Engineer: The target is an acyl carrier protein from Actinomycetes: MTDATTGTDTVTQTITDFIRQRCLDGDPKGELKPDTPLLAWGVLNSLNTVLLLNHIHDELGVTVPPSRINARDLKNVRAIASAVRAVAAETGS

The starting binder is this nanobody: EVQLVESGGGVVQPGGSLRLSCAASGSASSIFLMAWYRQAPGKQRELVALIFPDDITLSADSVKGRFTISRVNAKDTVYLQMNSLRPEDTALYYCYMDEYNPETDTDYWGQGTLVTVSS

Analyst: All structures and binding effects here are predicted by computation, not measured in a laboratory.

Engineer: With each chain numbered sequentially, what do the binder edits D54S and S59P do?

Analyst: Predicted affinity falls, so the starting design remains the template, the best design so far. In CDR2, Asp54 hydrogen-bonds to target Ser46, while Ser59 only grazes target Pro66. The variant has no reliable pose. A shorter serine may miss the hydrogen bond, or proline may distort the backbone.

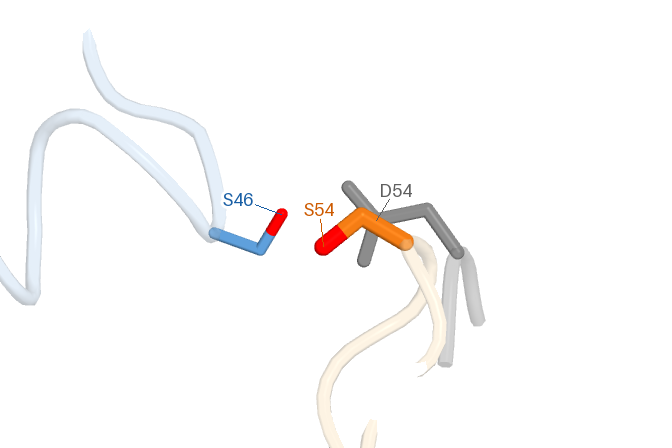
D54S near target Ser46, overlaid on the template's pose, with the old side chain gray, the new one orange and the target's residue blue. The close-ups each come from a single predicted structure, whose polar contacts are dashed; only those that persist from model to model count as bonds in the text.

Engineer: What about L33I with F52I?

Analyst: Predicted affinity is lower. Binder Leu33 in CDR1 and Phe52 in CDR2 both rest against target Ile69, and Phe52 also meets target Ser46. The new contacts are uncertain. Both replacements are still hydrophobic, which suggests that shape matters here too.

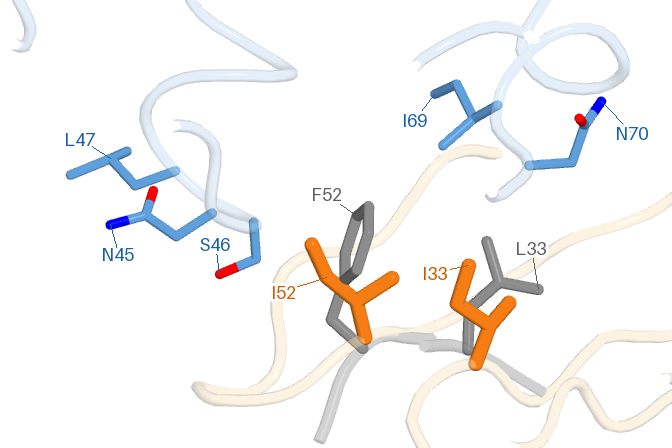
L33I and F52I overlaid on the template's pose, near target Ser46, Ile69 and Asn70.

Engineer: And L33V with D98A?

Analyst: Predicted affinity falls. In CDR3, Asp98 lies against target Asn70, hydrogen-bonds to the backbone of target Ala71 and forms a salt bridge with target Arg72. Alanine's side chain can make neither polar interaction, and valine has less reach toward target Ile69. Without a dependable pose, either edit could be responsible.

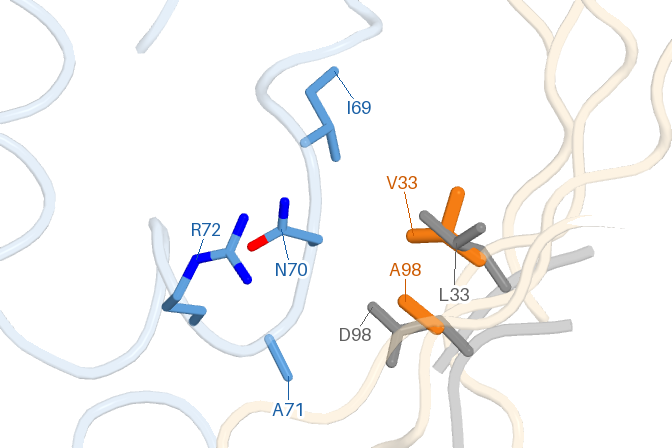
D98A and L33V beside target Ile69, Asn70, Ala71 and Arg72.

Engineer: How does the variant with I56L and D98S fare?

Analyst: Predicted affinity rises, and this becomes the template. Binder Ser98 gives up the salt bridge to target Arg72 but keeps the Asn70 contact and the Ala71 backbone hydrogen bond, so a small polar group seems sufficient. Binder Leu56 still meets target Ser46 but loses isoleucine's contact with target Leu47. These contacts alone don't explain the gain.

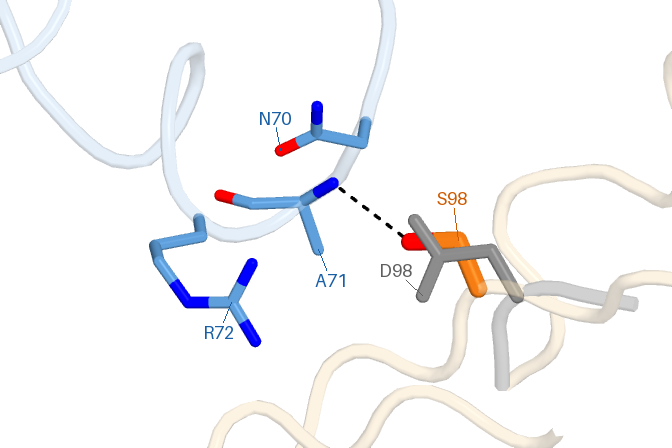
D98S beside target Asn70, Ala71 and Arg72.

Engineer: What happens with Y100V and T104D in CDR3?

Analyst: Predicted affinity is higher, and both edits join the template. Binder Val100 covers target Leu39 and Ala40 as tyrosine does, so this nonpolar patch apparently needs no ring. Binder Thr104 has no stable contact, whereas Asp104 forms a salt bridge with target Lys75. That charge pairing is a plausible contributor, though its effect isn't isolated.

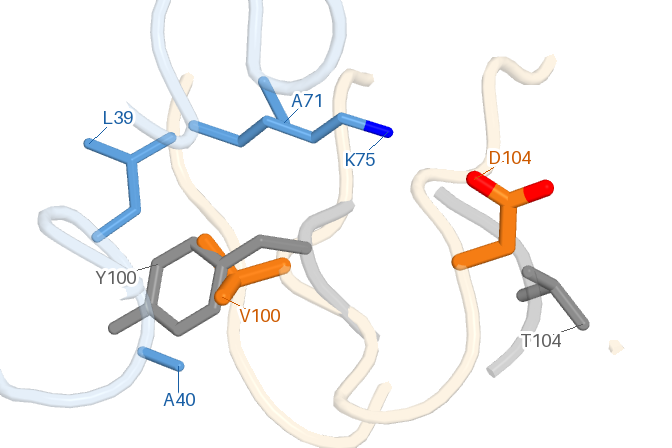
Y100V and T104D with target Leu39, Ala40, Ala71 and Lys75.

Engineer: What do L58I and E99V do?

Analyst: Predicted affinity rises, making this the new template. In CDR2, Leu58 only brushes target Val50 and Ile69, while Ile58 settles against the nonpolar ring of target Pro66. In CDR3, position 99 just grazes target Ala71 with either side chain. Better packing at 58 may help, but so may removing the charge at 99.

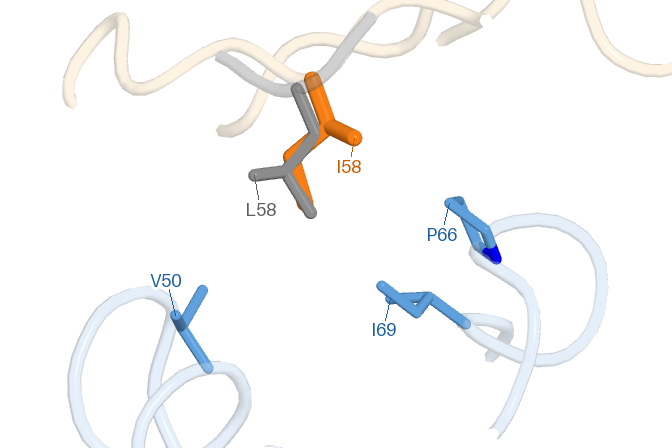
L58I among target Val50, Pro66 and Ile69.

Engineer: How about F32L with P102G?

Analyst: Predicted affinity falls sharply. Phe32 in CDR1 nestles among target Leu39, Ile69, Asn70, Ala71 and Leu74, whereas Pro102 in CDR3 has no lasting contact. The variant can't be placed reliably. Leucine may underfill that largely hydrophobic pocket, although glycine could also loosen the loop.

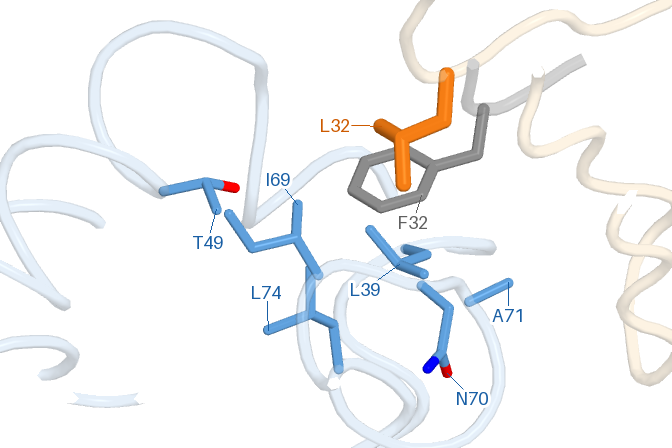
F32L amid target Leu39, Ile69, Asn70, Ala71 and Leu74.

Engineer: And F52Y with Y96E?

Analyst: Predicted affinity is much lower, with no trustworthy pose. In the template, binder Phe52 lies against target Ser46 and Ile69, and binder Tyr96 against target Asn70. The edits add a hydroxyl and swap a ring for a charge, and either group could be costly to bury without a partner.

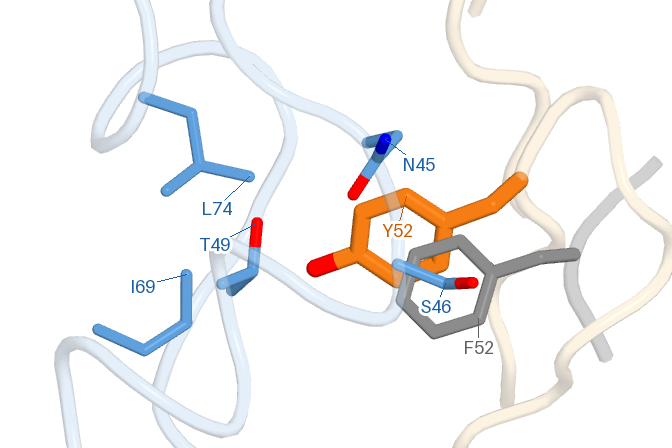
F52Y near target Ser46, Thr49, Ile69 and Leu74.

Engineer: What comes of F32Y and L33G, both in CDR1?

Analyst: There is a large fall in predicted affinity, and the binding arrangement is unresolved. Tyrosine brings a polar hydroxyl to a ring that sits near target Leu39 and Leu74. Glycine removes the side chain that meets target Ile69. Both could disrupt hydrophobic packing.

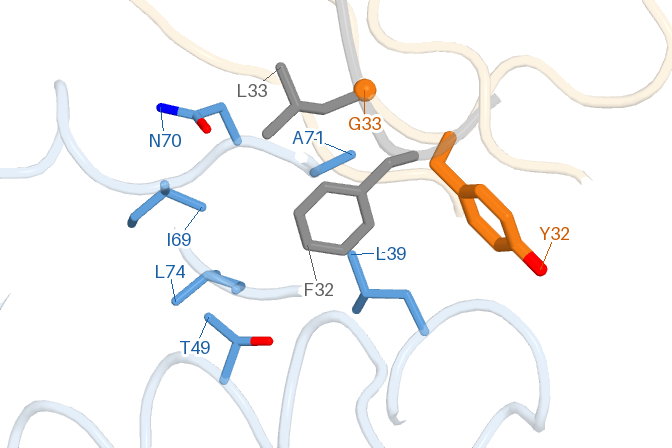
F32Y and L33G overlaid on the template's pose, with target Leu39, Ile69 and Leu74.

Engineer: What about L33W with D107T?

Analyst: Predicted affinity falls steeply. Tryptophan may be too bulky for the space binder Leu33 occupies beside target Ile69. In CDR3, neutral threonine cannot reproduce Asp107's salt bridge with target Arg72. With no reliable pose, I infer both explanations from the template.

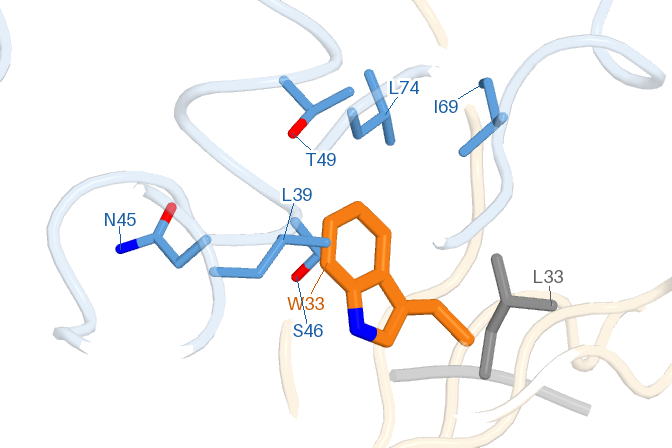
L33W near target Leu39, Ser46, Ile69 and Leu74.

Engineer: And F52L together with S98D?

Analyst: Predicted affinity is far lower, and the new contacts can't be assigned. Leucine removes the binder's aromatic face from target Ser46 and Ile69. Aspartate replaces the serine bonded to target Ala71, but it makes that bond in the starting design, so I suspect F52L more, without clearing S98D.

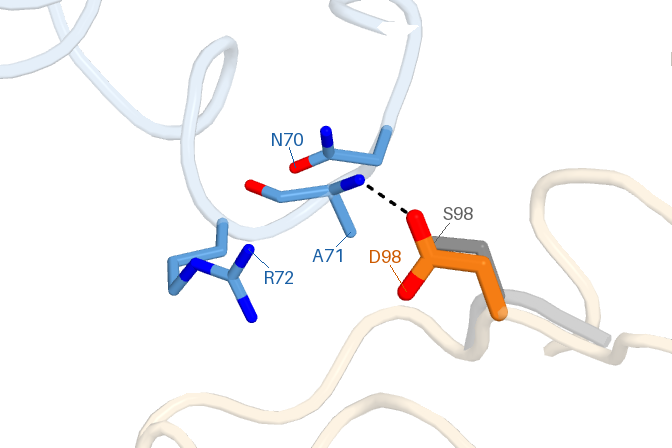
S98D next to target Asn70, Ala71 and Arg72.

Engineer: What do P102G and D105G do to the template?

Analyst: Predicted affinity rises, and both are carried forward. Neither old residue holds a steady contact in the template. Binder Gly102 only skims target Ala40, and Gly105 target Ala71 and Arg72. Their neighbors gain more: binder Glu103 now rests on target Pro37, and binder Asp104 regains its salt bridge to target Lys75, which the outgoing template lacks. The glycines may let CDR3 settle into a better shape. This also points to F32L as the likelier problem in the earlier P102G pairing.

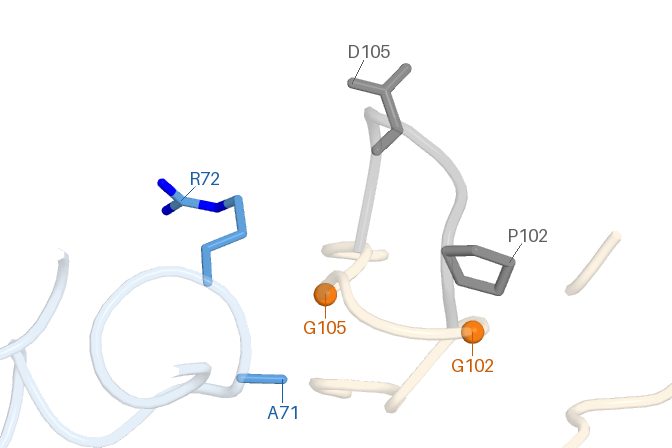
D105G and P102G with target Ala71 and Arg72, the old binder overlaid on the new pose.

Engineer: How does F52Y with G105Y compare?

Analyst: Predicted affinity is much lower, and no dependable pose emerges. Tyrosine at binder position 105 could crowd target Ala71 and Arg72 or restrict the loop. However, F52Y, beside target Ser46 and Ile69, also appears in an earlier large loss, so the cause stays open.

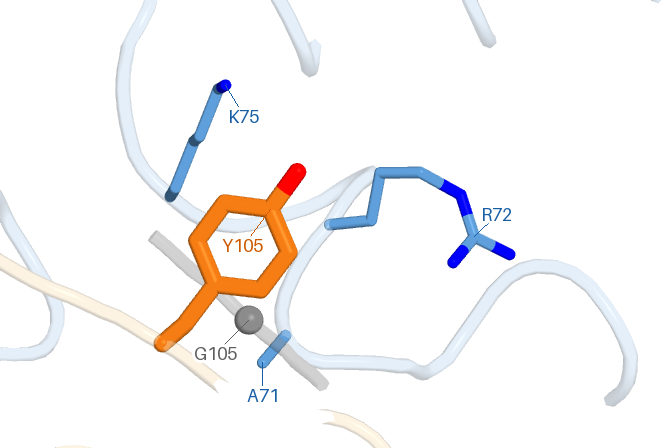
G105Y beside target Ala71, Arg72 and Lys75.

Engineer: What about L50R and I58G in CDR2?

Analyst: Predicted affinity falls. Binder Leu50 sits against target Ile69, whereas Arg50 only grazes that residue and target Val50. Gly58 loses the contact with target Pro66, and the binder's framework Leu47 loses target Ser67. A charge and a missing side chain both seem poor matches for this mostly nonpolar surface.

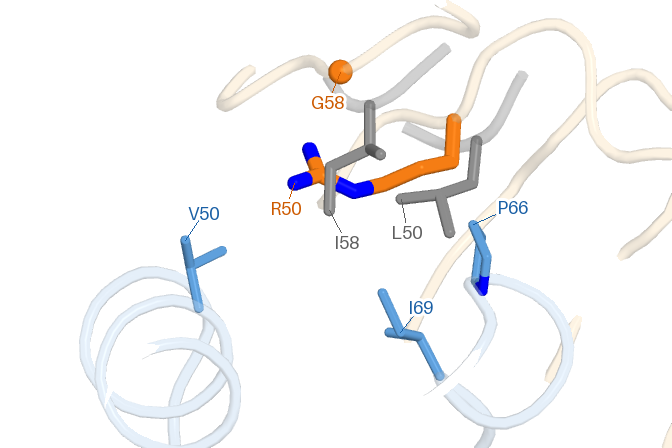
L50R and I58G facing target Val50, Pro66 and Ile69.

Engineer: And E103L with G105F?

Analyst: Predicted affinity falls a long way. Binder Leu103 keeps the contact with target Pro37, and Phe105 presses against target Ala71, Arg72 and Lys75, engaging more surface than glycine does. Yet binder Asp104 loses its salt bridge to Lys75. The ring may displace an interaction worth more than the added packing.

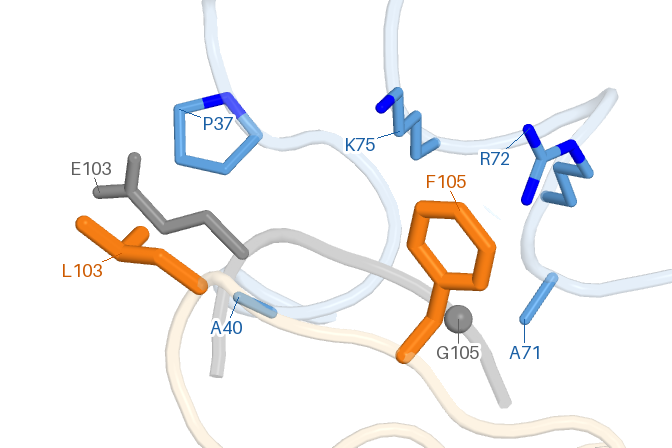
G105F and E103L with target Pro37, Ala71, Arg72 and Lys75.

Engineer: What happens with F52P and G105L?

Analyst: The variant has far lower predicted affinity and an uncertain pose. Proline removes the binder's ring from target Ser46 and Ile69 and constrains the CDR2 backbone. Leucine adds bulk where glycine just skims target Ala71 and Arg72. Either could spoil the fit.

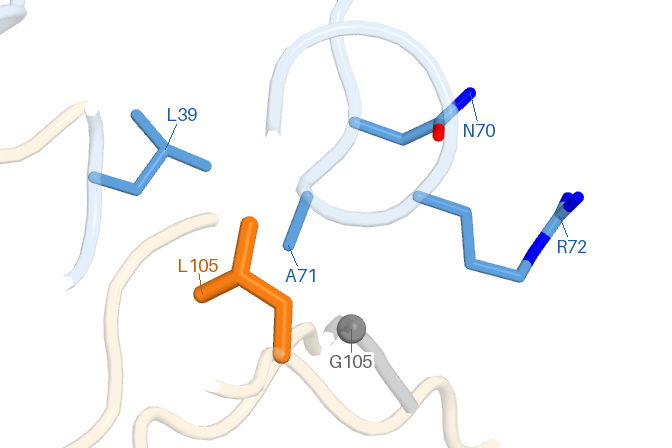
G105L overlaid on the template's pose, near target Leu39, Asn70, Ala71 and Arg72.

Engineer: How about F52V with G105D?

Analyst: Predicted affinity again falls sharply, with no reliable placement. Valine probably covers target Ser46 and Ile69 less well than phenylalanine. Aspartate might look suited to nearby target Arg72, but it also takes away backbone freedom that CDR3 may need.

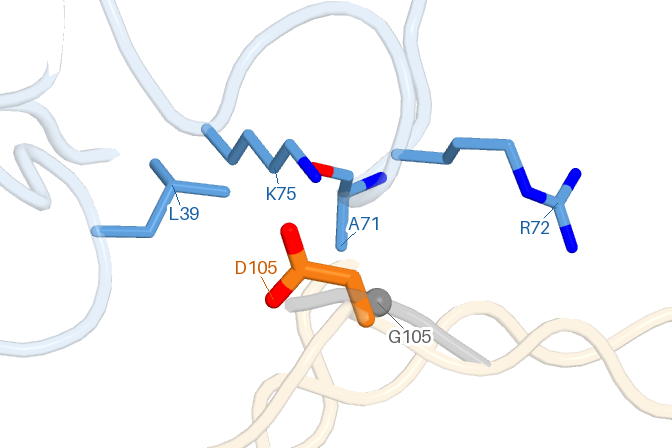
G105D near target Leu39, Ala71, Arg72 and Lys75.

Engineer: And G105D paired with D104T?

Analyst: Predicted affinity is much lower. Binder Asp105 rests on target Ala71 without pairing with Arg72. Binder Thr104 loses the salt bridge to target Lys75, and binder Glu103 comes away from target Pro37. Since the binder's Phe52 is unchanged, this stretch of CDR3 appears to matter in its own right.

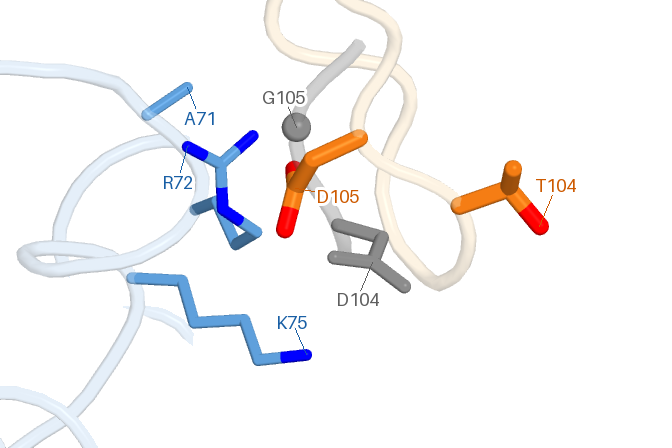
G105D and D104T beside target Ala71, Arg72 and Lys75.

Engineer: What do F32K and E103F do?

Analyst: Predicted affinity falls steeply, and the pose is unresolved. Lysine puts a charge where binder Phe32 fits among target Leu39, Ile69 and Leu74, which is probably costly. Replacing binder Glu103 with a ring beside target Pro37 may contribute too.

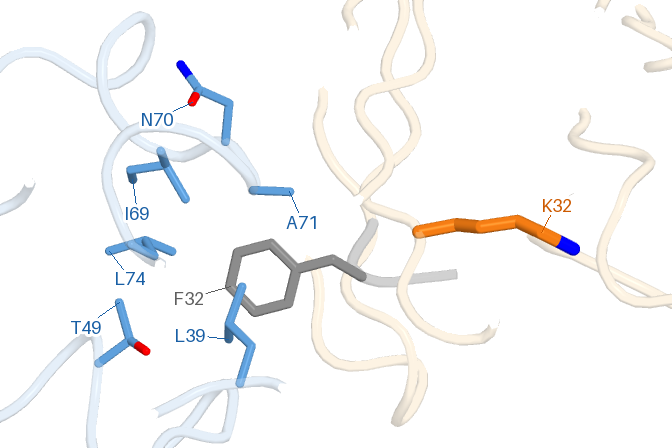
F32K amid target Leu39, Ile69, Ala71 and Leu74.

Engineer: Which design is best overall?

Analyst: It is the template carrying I56L, L58I, D98S, E99V, Y100V, P102G, T104D and D105G. Its predicted affinity is far higher than the starting design's, and its interface is modelled with confidence. Its sequence is: EVQLVESGGGVVQPGGSLRLSCAASGSASSIFLMAWYRQAPGKQRELVALIFPDDLTISADSVKGRFTISRVNAKDTVYLQMNSLRPEDTALYYCYMSVVNGEDGTDYWGQGTLVTVSS

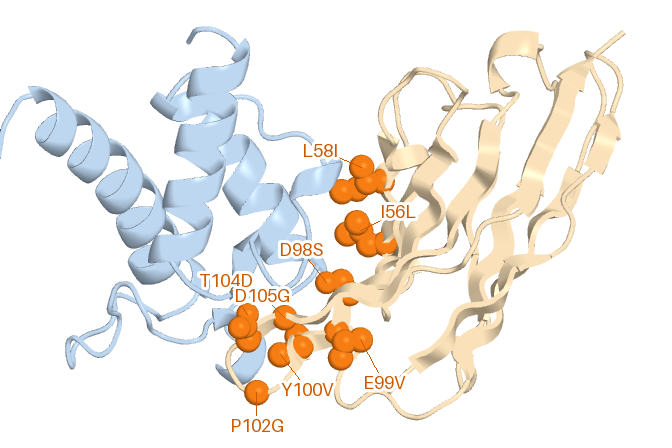
The whole final complex, with the target pale blue, the binder pale orange and side chains that differ from the start as orange spheres.

Engineer: What does this target want from a binder?

Analyst: The predictions favor a closely fitted hydrophobic center around target Ile69, built from binder Phe32, Leu33, Leu50 and Phe52, with Phe32 also reaching target Leu39 and Leu74. Beside it, binder Tyr37, Leu47 and Ile58 together cover target Pro66 and Ser67, while binder Val100 suffices for target Leu39 and Ala40.

Around that center they favor well-placed polar groups: hydrogen bonds from binder Asp54 to target Ser46 and from binder Ser98 to the target's Ala71 backbone, and salt bridges from binder Asp104 and Asp107 to target Lys75 and Arg72, respectively. Glycines at binder positions 102 and 105 seem to help Asp104 reach its partner and Glu103 lie on target Pro37.

Because the edits come in pairs, these individual preferences are inferences. Still, the predictions argue against replacing the binder's Phe32, Leu33 or Phe52, even with similar residues, against putting charge into the hydrophobic center, and against giving position 105 a side chain that may cost the salt bridge to target Lys75.